The target is a bacterial aspartate kinase, or possibly one domain of it.

Target sequence: MSKIAIGGMVETPALVLLKVLGARKGPGVAGLALSTLGAHGVNVLCVVSSSDRHGRENMTVAVGRDDLDQALGLLQAVGEEIDSESIEVVRNCCLISVYGPHFSERPSIAGMIFDALAAGEIDIHAISTSVSTVSCLIDQGDLERARGQIQSVFLVP

Starting nanobody, numbered sequentially like the target: QVQLVESGGGLVQAGDSLRLSCAASGRKFSKKVMGWFRQALGKEREFVAVINWSGGRIYYTDSVKGRFTISRDNAKNTVYLQMNSLKPEDTAVYYCARLDTIDDDPDSYEKYVPYWGQGTQVTVSS

Backbone model:
């Protein structure tokens, strides 16, 4: 079976996820959280945000392990302003990103990545997709297995 | 103002089951992270279990995994701890707790606990 060629695969280990849950609805919520982290020099490697059916905002940010204490304190302080309900800390995560031209024009690529990870029984904390990238936040302990599953389907340079 | 009232403790024999309840009052309590801690005589208070507001995230200390189940009923502002296969080592005062943060590292909960109930005694005889 010939493998589908992709532009590359990047792995970013040693991450912690901070999930800010149940914040008030409104268009400034994610922006305030992210700008606060940025103003204090915290590098955010991935962010996913969505609204629930009741209008509350949920946001997941991935930061380096060494930034956990600072990022958590900042998000707790922001949480009072955005009326968030809780913060969830998920340790020992990593980001695996698959790059390729025109992923949006080849809709099966994201599905194939999900299927490959599912075949390895790899849970995904969050997914971000763009026209050229699929990024998955997973447990760090699954990284080697995730790499193998993706390489079984895709030809990585 | 927030009040946490535990109930359901008692004296049981090893191998028995008990269900603890924690009734909470106050606006937004049902949207907070809830947990159970315990303190055996002469020991420090230790983490037992934690549950987020939706019930989708649940963590246990290793010594109770497979035997204890935390759950919540947000309509009743109540959190439960079902304790099965009780051992004498489970003897302690059990405390309901309210937290703002849930963390998959059980060692972190000593830092996160902002508010406690009064506790309920569980005694397991051999």
């Amino acid at each position: 079976m010939s493998k589908i060629a992709i532009g590359g695969m990047v792995e970013t280990p040693a991450l912690v996820l901070l999930k800010v849950l149940g914040a008030r609805k409104g268009p400034g919520v994610a922006g305030l959280a992210l700008s606060t982290l940025g103003a204090h020099g915290v590098n955010v490697l991935c962010v996913v945000s969505s609204s629930d059916r009741h209008g509350r905002e949920n946001m997941t940010v991935a930061v380096g392990r060494d930034d956990l204490d600072q990022a958590l304190g900042l998000l707790q302080a922001v949480g009072e302003e955005i009326d968030s309900e809780s913060i969830e800390v998920v340790r020992n995560c990593c980001l695996i990103s698959v790059y390729g031209p025109h992923f949006s024009e080849r809709p099966s690529i994201a599905g194939m990545i999900f299927d490959a990870l599912a075949a390895g029984e790899i849970d995904i904390h969050a997914i971000s997709t763009s026209v050229s990238t699929v990024s998955c936040l997973i447990d760090q302990g699954d990284l080697e297995r995730a790499r193998g599953q993706i390489q079984s389907v895709f030809l990585v340079p | 103002q927030v009040q946490l009232v535990e109930s359901g403790g008692g004296l049981v024999q090893a191998g028995d089951s008990l269900r603890l309840s924690c009734a909470a009052s106050g606006r937004k309590f049902s949207k907070k992270v809830m947990g159970w801690f315990r303190q055996a005589l002469g020991k420090e208070r230790e983490f037992v279990a934690v549950i987020n507001w939706s019930g989708g995230r649940i963590y246990y200390t290793d010594s109770v995994k497979g035997r204890f189940t935390i759950s919540r009923d947000n309509a009743k502002n109540t959190v439960y701890l079902q304790m099965n296969s009780l051992k004498p080592e489970d003897t302690a005062v059990y405390y309901c707790a309210r937290l703002d943060t849930i963390d998959d590292d059980p060692d972190s909960y000593e830092k996160y606990v902002p508010y406690w109930g009064q506790g309920t005694q569980v005694t397991v005889s051999s």

Binding was never measured, and every structure and outcome here is a computed prediction.

## Round 1

K31H+W53Y+I102K+D104E: probably a far worse binder than the starting design. In that design, K31 in CDR1 forms a salt bridge with target E85, and W53 in CDR2 rests on target L21. In CDR3, I102 and D104 hydrogen-bond, backbone to backbone, with the target strand at I87 and V89. The variant has no reliable pose, and no one substitution can be blamed.

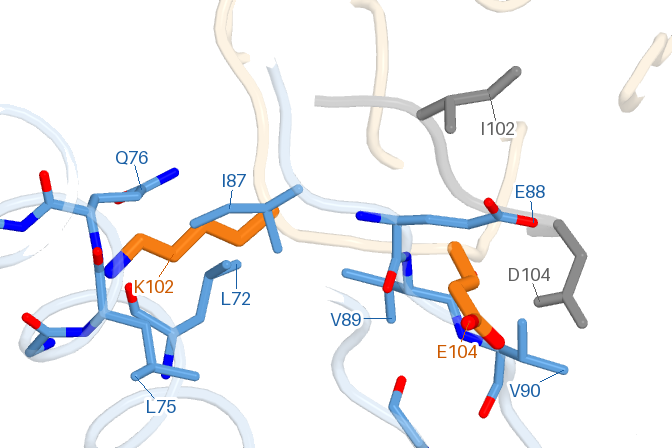
I102K and D104E are laid onto the earlier pose near target I87, E88, V89 and V90, with old side chains gray, new ones orange and target residues blue. Here and below, any dashes link polar atoms that lie close in one sampled model; the text counts only contacts that most of the models share.

## Round 2

The D104Y variant is dropped, with far weaker predicted binding. Besides pairing with target V89, D104 lies against V90 and R91 and hydrogen-bonds to the R91 backbone. With tyrosine, the complex becomes uncertain. A large neutral ring may be a poor fit where a compact acid sits beside an arginine.

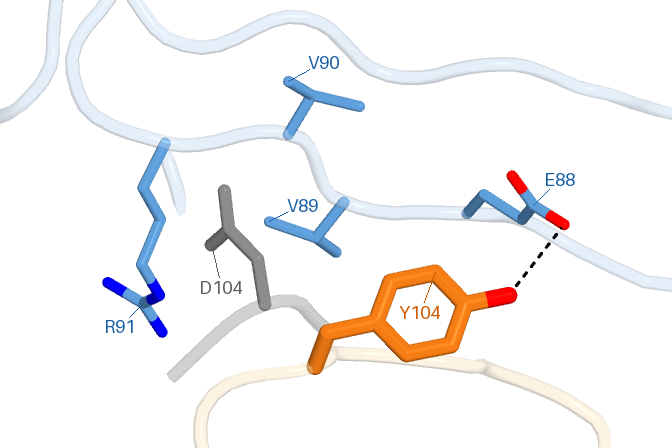
D104Y is shown with target E88, V89, V90 and R91.

## Round 3

Once D103K is made, the binder is expected to grip far more loosely than the starting design. D103 touches target V89 and forms a salt bridge with R91. Lysine reverses the charge, plausibly turning attraction into repulsion, and no dependable pose remains.

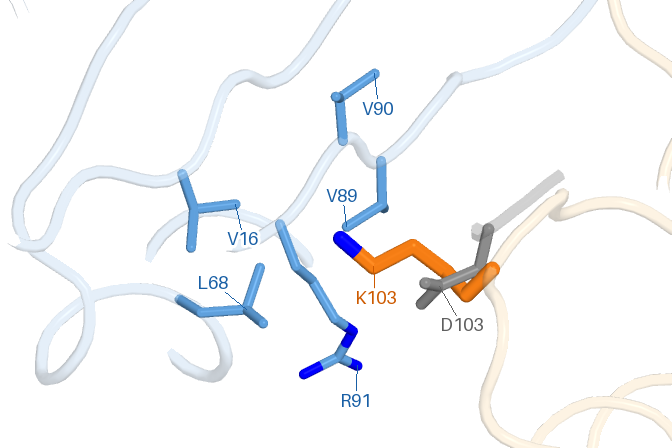
D103K is laid onto the earlier pose near target V89, V90 and R91.

## Round 4

I102L: probably a worse binder. I102 makes backbone hydrogen bonds with target I87 and V89 while its side chain leans on E88. Leucine is just as large and hydrophobic, yet this variant cannot be placed with confidence. The contacts do not explain why.

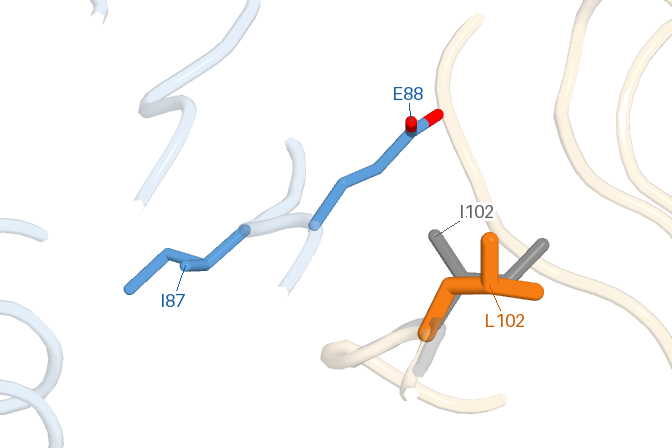
I102L is shown with target I87 and E88.

## Round 5

The W53R+R57Y variant is set aside, as it is predicted to bind far worse. In CDR2, W53 covers target L21, and R57 forms a salt bridge with E88 despite the nearby positive K19. The variant's pose is unresolved. Putting a charge by the leucine or removing the glutamate's partner could each be responsible.

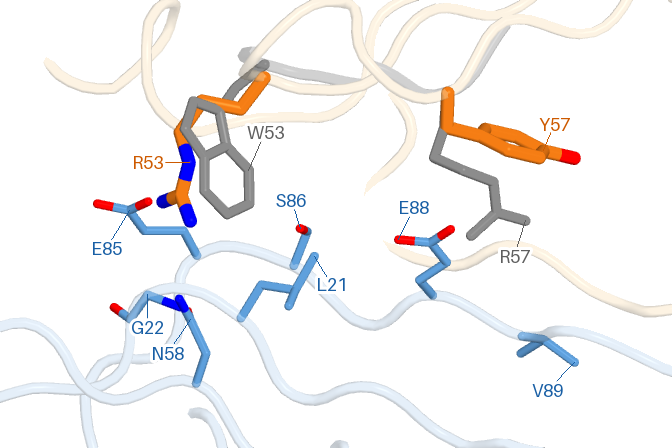
W53R and R57Y are laid onto the earlier pose near target L21, E85, S86 and E88.

## Round 6

With V33I, the modelled grip is tighter, and this becomes the best design so far. V33 in CDR1 only grazes target S86, whereas isoleucine sits firmly against it. The extra carbon probably fills a small gap while keeping valine's branched, nonpolar character.

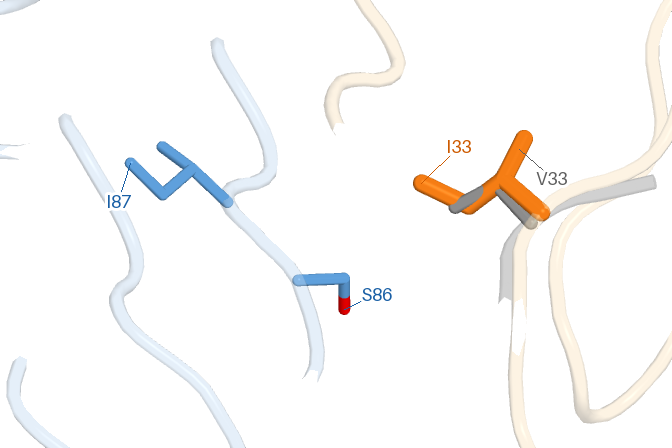
V33I is shown with target S86 and I87.

## Round 7

D104Y, now alongside I33: probably a far worse binder than the best design so far. D104 still engages target V89, V90 and R91, and tyrosine again leaves no trustworthy pose. Better packing in CDR1 does not appear to compensate.

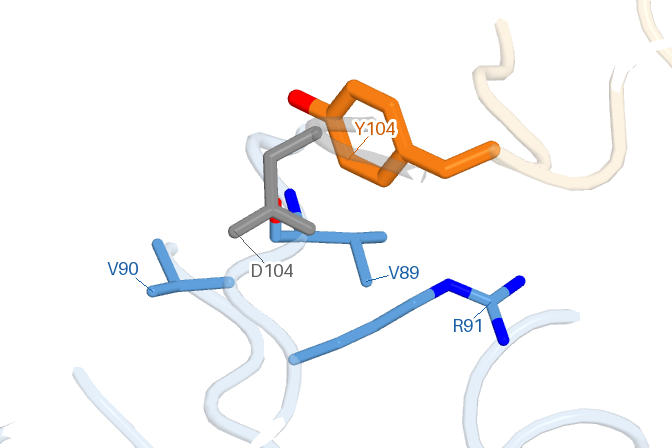
D104Y is laid onto the earlier pose near target V89, V90 and R91.

## Round 8

The D103Y variant is discarded for far weaker predicted binding. D103 nestles against target V89 and R91 and pairs with the arginine's charge. Tyrosine cannot make that salt bridge, and the placement becomes doubtful. Together with round 3, this suggests that the acid itself matters.

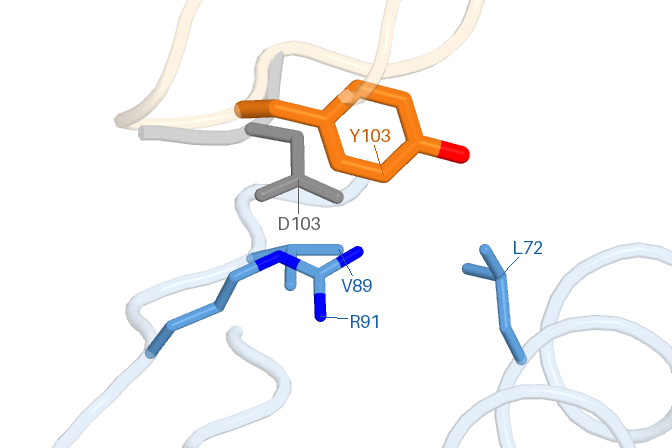
D103Y is shown with target L72, V89 and R91.

## Round 9

Once D105P is made, the binder should hold far more loosely, according to the prediction. In the best design so far, the backbone of D105 hydrogen-bonds to target R91. Proline restricts the backbone and removes a negative charge near that arginine, and either might explain why no clear pose emerges.

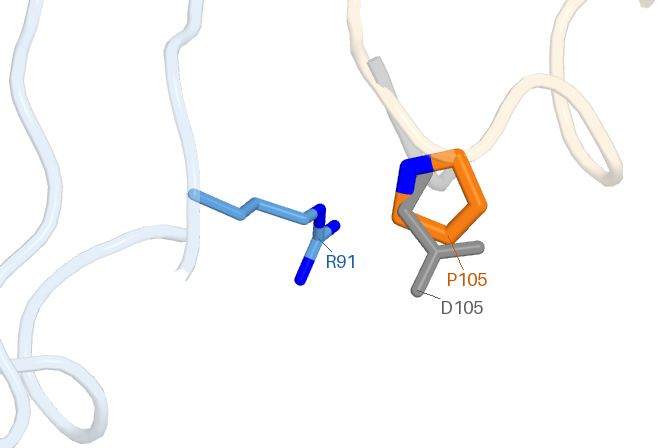
D105P is shown with target R91.

## Round 10

K31R+K32H+D100T+D104I: probably a far worse binder. K31 touches target E85, K32 hydrogen-bonds to that residue's backbone, and D100 and D104 pair with the backbones of I87 and V89. The variant is not reliably positioned. Losing D104 is a reasonable suspect, but it is not isolated here.

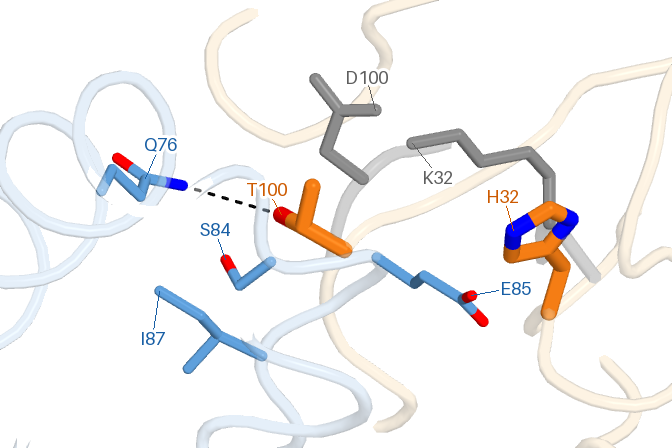
D100T and K32H are shown with target Q76, S84, E85 and I87.

## Round 11

The K31E+I33Y+D103E+D104S variant is rejected, with much poorer binding expected. The original residues contact target E85, S86 and the stretch from V89 to R91, and the variant has no credible pose. E31 may repel target E85, and Y33 may crowd S86. With so much changed, this says little about whether glutamate alone could replace D103.

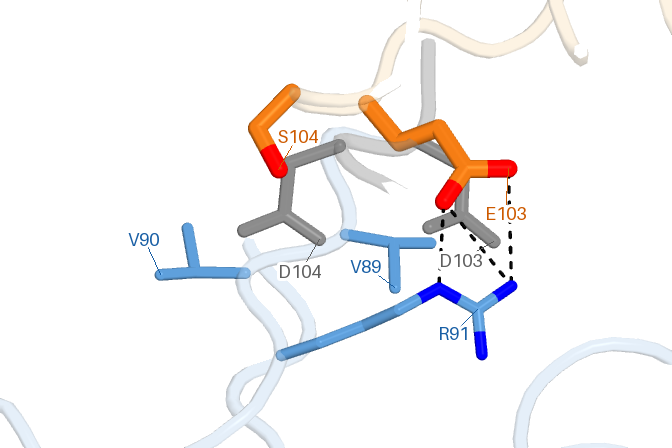
D104S and D103E are shown with target V89, V90 and R91.

## Round 12

With S30R+K31G, the predicted grip tightens, and both substitutions are carried forward. S30 has no lasting contact, but R30 reaches target E85 and forms a salt bridge. G31 gives up the lysine's contact with E85 and gains a backbone hydrogen bond to target S86, perhaps because glycine lets CDR1 settle closer. Binder K111 also gains a salt bridge with target D69. The two substitutions share the credit.

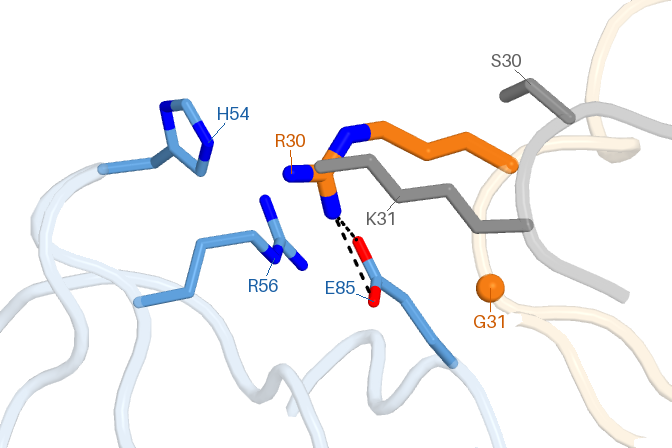
K31G and S30R are shown with target H54, R56 and E85.

## Round 13

R30Y: probably a neutral change, so R30 stays. Tyrosine still lies against target E85, but the salt bridge goes, as does the bond from binder G31 to target S86. Binder K111 also loses its unfavorable closeness to target R91. These changes may offset one another, or covering E85 may matter more than matching its charge.

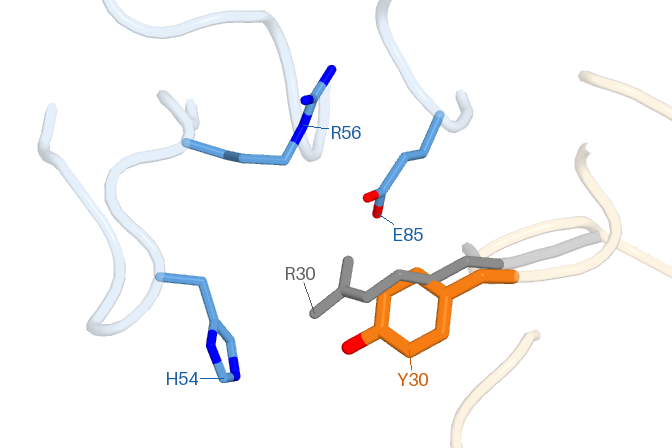
R30Y is shown with target H54, R56 and E85.

## Round 14

The D103Y+D105L variant is dropped, its computed binding far weaker. D103 forms a salt bridge with target R91, and D105 rests against the same arginine. With both acids gone, the pose is uncertain. D103Y does similar damage alone, so little can be concluded about L105.

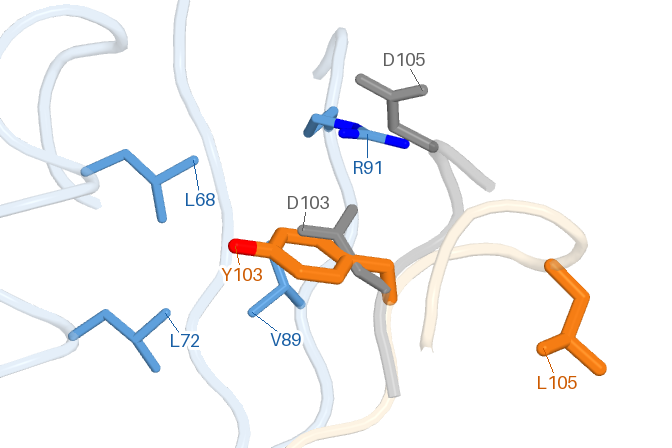
D103Y and D105L are shown with target L68, L72, V89 and R91.

## Round 15

Once R57K+I102L+E110L+P114V is made, the binder is expected to grip more tightly, and it becomes the best design so far. K57 keeps the salt bridge with target E88, but loses the packing there and a hydrogen bond to the V89 backbone, and it sits near the like-charged K19. L102 reproduces the isoleucine's contacts, so leucine is acceptable in this setting despite round 4.

Binder positions 110 and 114 make no persistent contact before or after. Binder D105 trades packing on target R91 for a backbone hydrogen bond, and the K111 bridge to target D69 disappears. These contacts do not account for the gain, which might come from a change in the shape of CDR3.

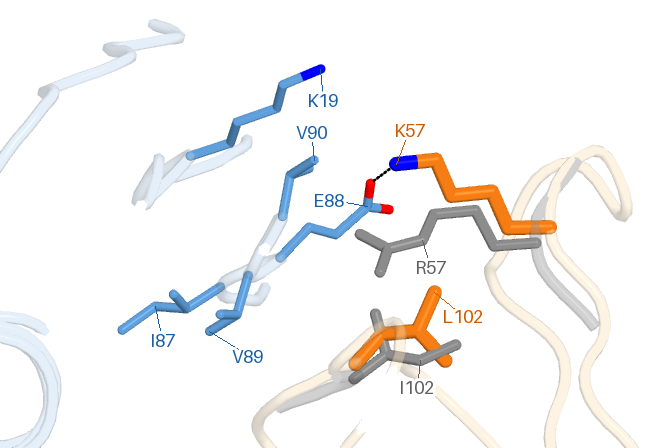
I102L and R57K are shown with target K19, I87, E88, V89 and V90.

## Round 16

I33P+T101V+L102G+D103L: probably a far worse binder. I33 meets target S86, while T101 touches L72 and I87 and hydrogen-bonds to Q76. L102 pairs with the target strand, and D103 with the charge of R91. The variant has no convincing pose. It removes a hydroxyl and an acid and alters backbone flexibility at two positions, any of which could contribute.

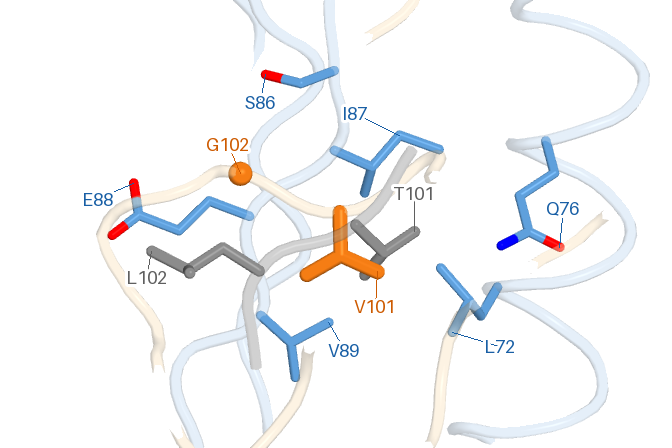
T101V and L102G are shown with target L72, Q76, I87, E88 and V89.

## Round 17

The Y109N variant is kept, with better predicted binding. Neither residue at this CDR3 position steadily touches the target, so the effect is presumably indirect. Binder S108 gains a hydrogen bond to target R91, and D105 returns to packing on that arginine in place of its backbone bond. Meanwhile, I33 loses its packing on target S86, and K57 its salt bridge with E88. The smaller residue may let the loop fit better around R91.

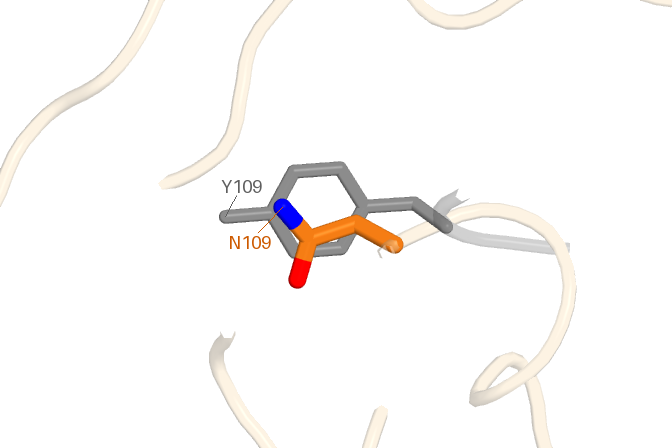
Y109N is shown with no target residue close enough to be drawn.

## Round 18

With D104T, the modelled grip is looser, so D104 stays. Threonine keeps the hydrogen bonds to the backbones of target V89 and R91, and the contact with V90, but no longer packs against R91. Binder L102 also loses its packing on target E88, although I33 regains S86. A small polar residue seems able to preserve the pose, while aspartate better suits the neighboring arginine.

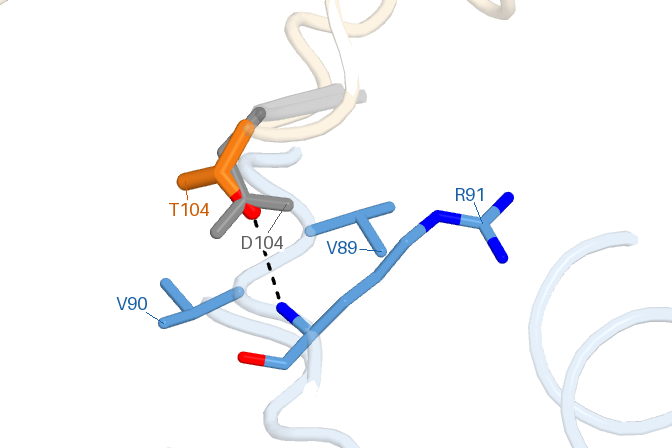
D104T is shown with target V89, V90 and R91.

## The final design

The best design is that of round 17, carrying S30R+K31G+V33I+R57K+I102L+Y109N+E110L+P114V. It is predicted to bind far better than the starting design, and its interface is modelled with confidence.

Final sequence: QVQLVESGGGLVQAGDSLRLSCAASGRKFRGKIMGWFRQALGKEREFVAVINWSGGKIYYTDSVKGRFTISRDNAKNTVYLQMNSLKPEDTAVYYCARLDTLDDDPDSNLKYVVYWGQGTQVTVSS

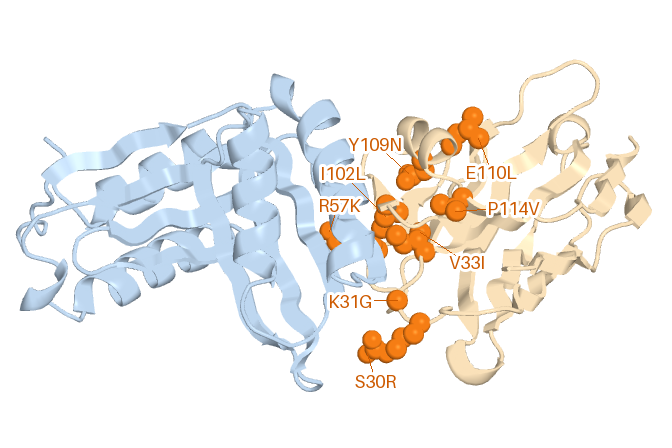
The whole final complex is shown with the target pale blue, the binder pale orange and side chains that differ from the start as orange spheres.

## What this target wants

The predictions favor a CDR3 that runs along the target strand, with binder positions 100, 102 and 104 making backbone hydrogen bonds to I87 and V89. Aspartates at 103 and 104 suit target R91, with support from D105 and S108. Position 102 takes isoleucine or, depending on the other substitutions, leucine. Binder T101 and Y112 cover target L72, and T101 also bonds to Q76, though neither is tested alone.

In CDR1, the predictions favor isoleucine over valine at 33, and glycine at 31 together with arginine or tyrosine at 30 against target E85. Binder K28 pairs with target D83. CDR3 positions without direct contact, such as 109, are also worth varying.

The clearest things to avoid are lysine or tyrosine at 103, tyrosine at 104 and proline at 105, with a smaller predicted cost for threonine at 104. Every variant that replaces one of these three aspartates is predicted to bind worse.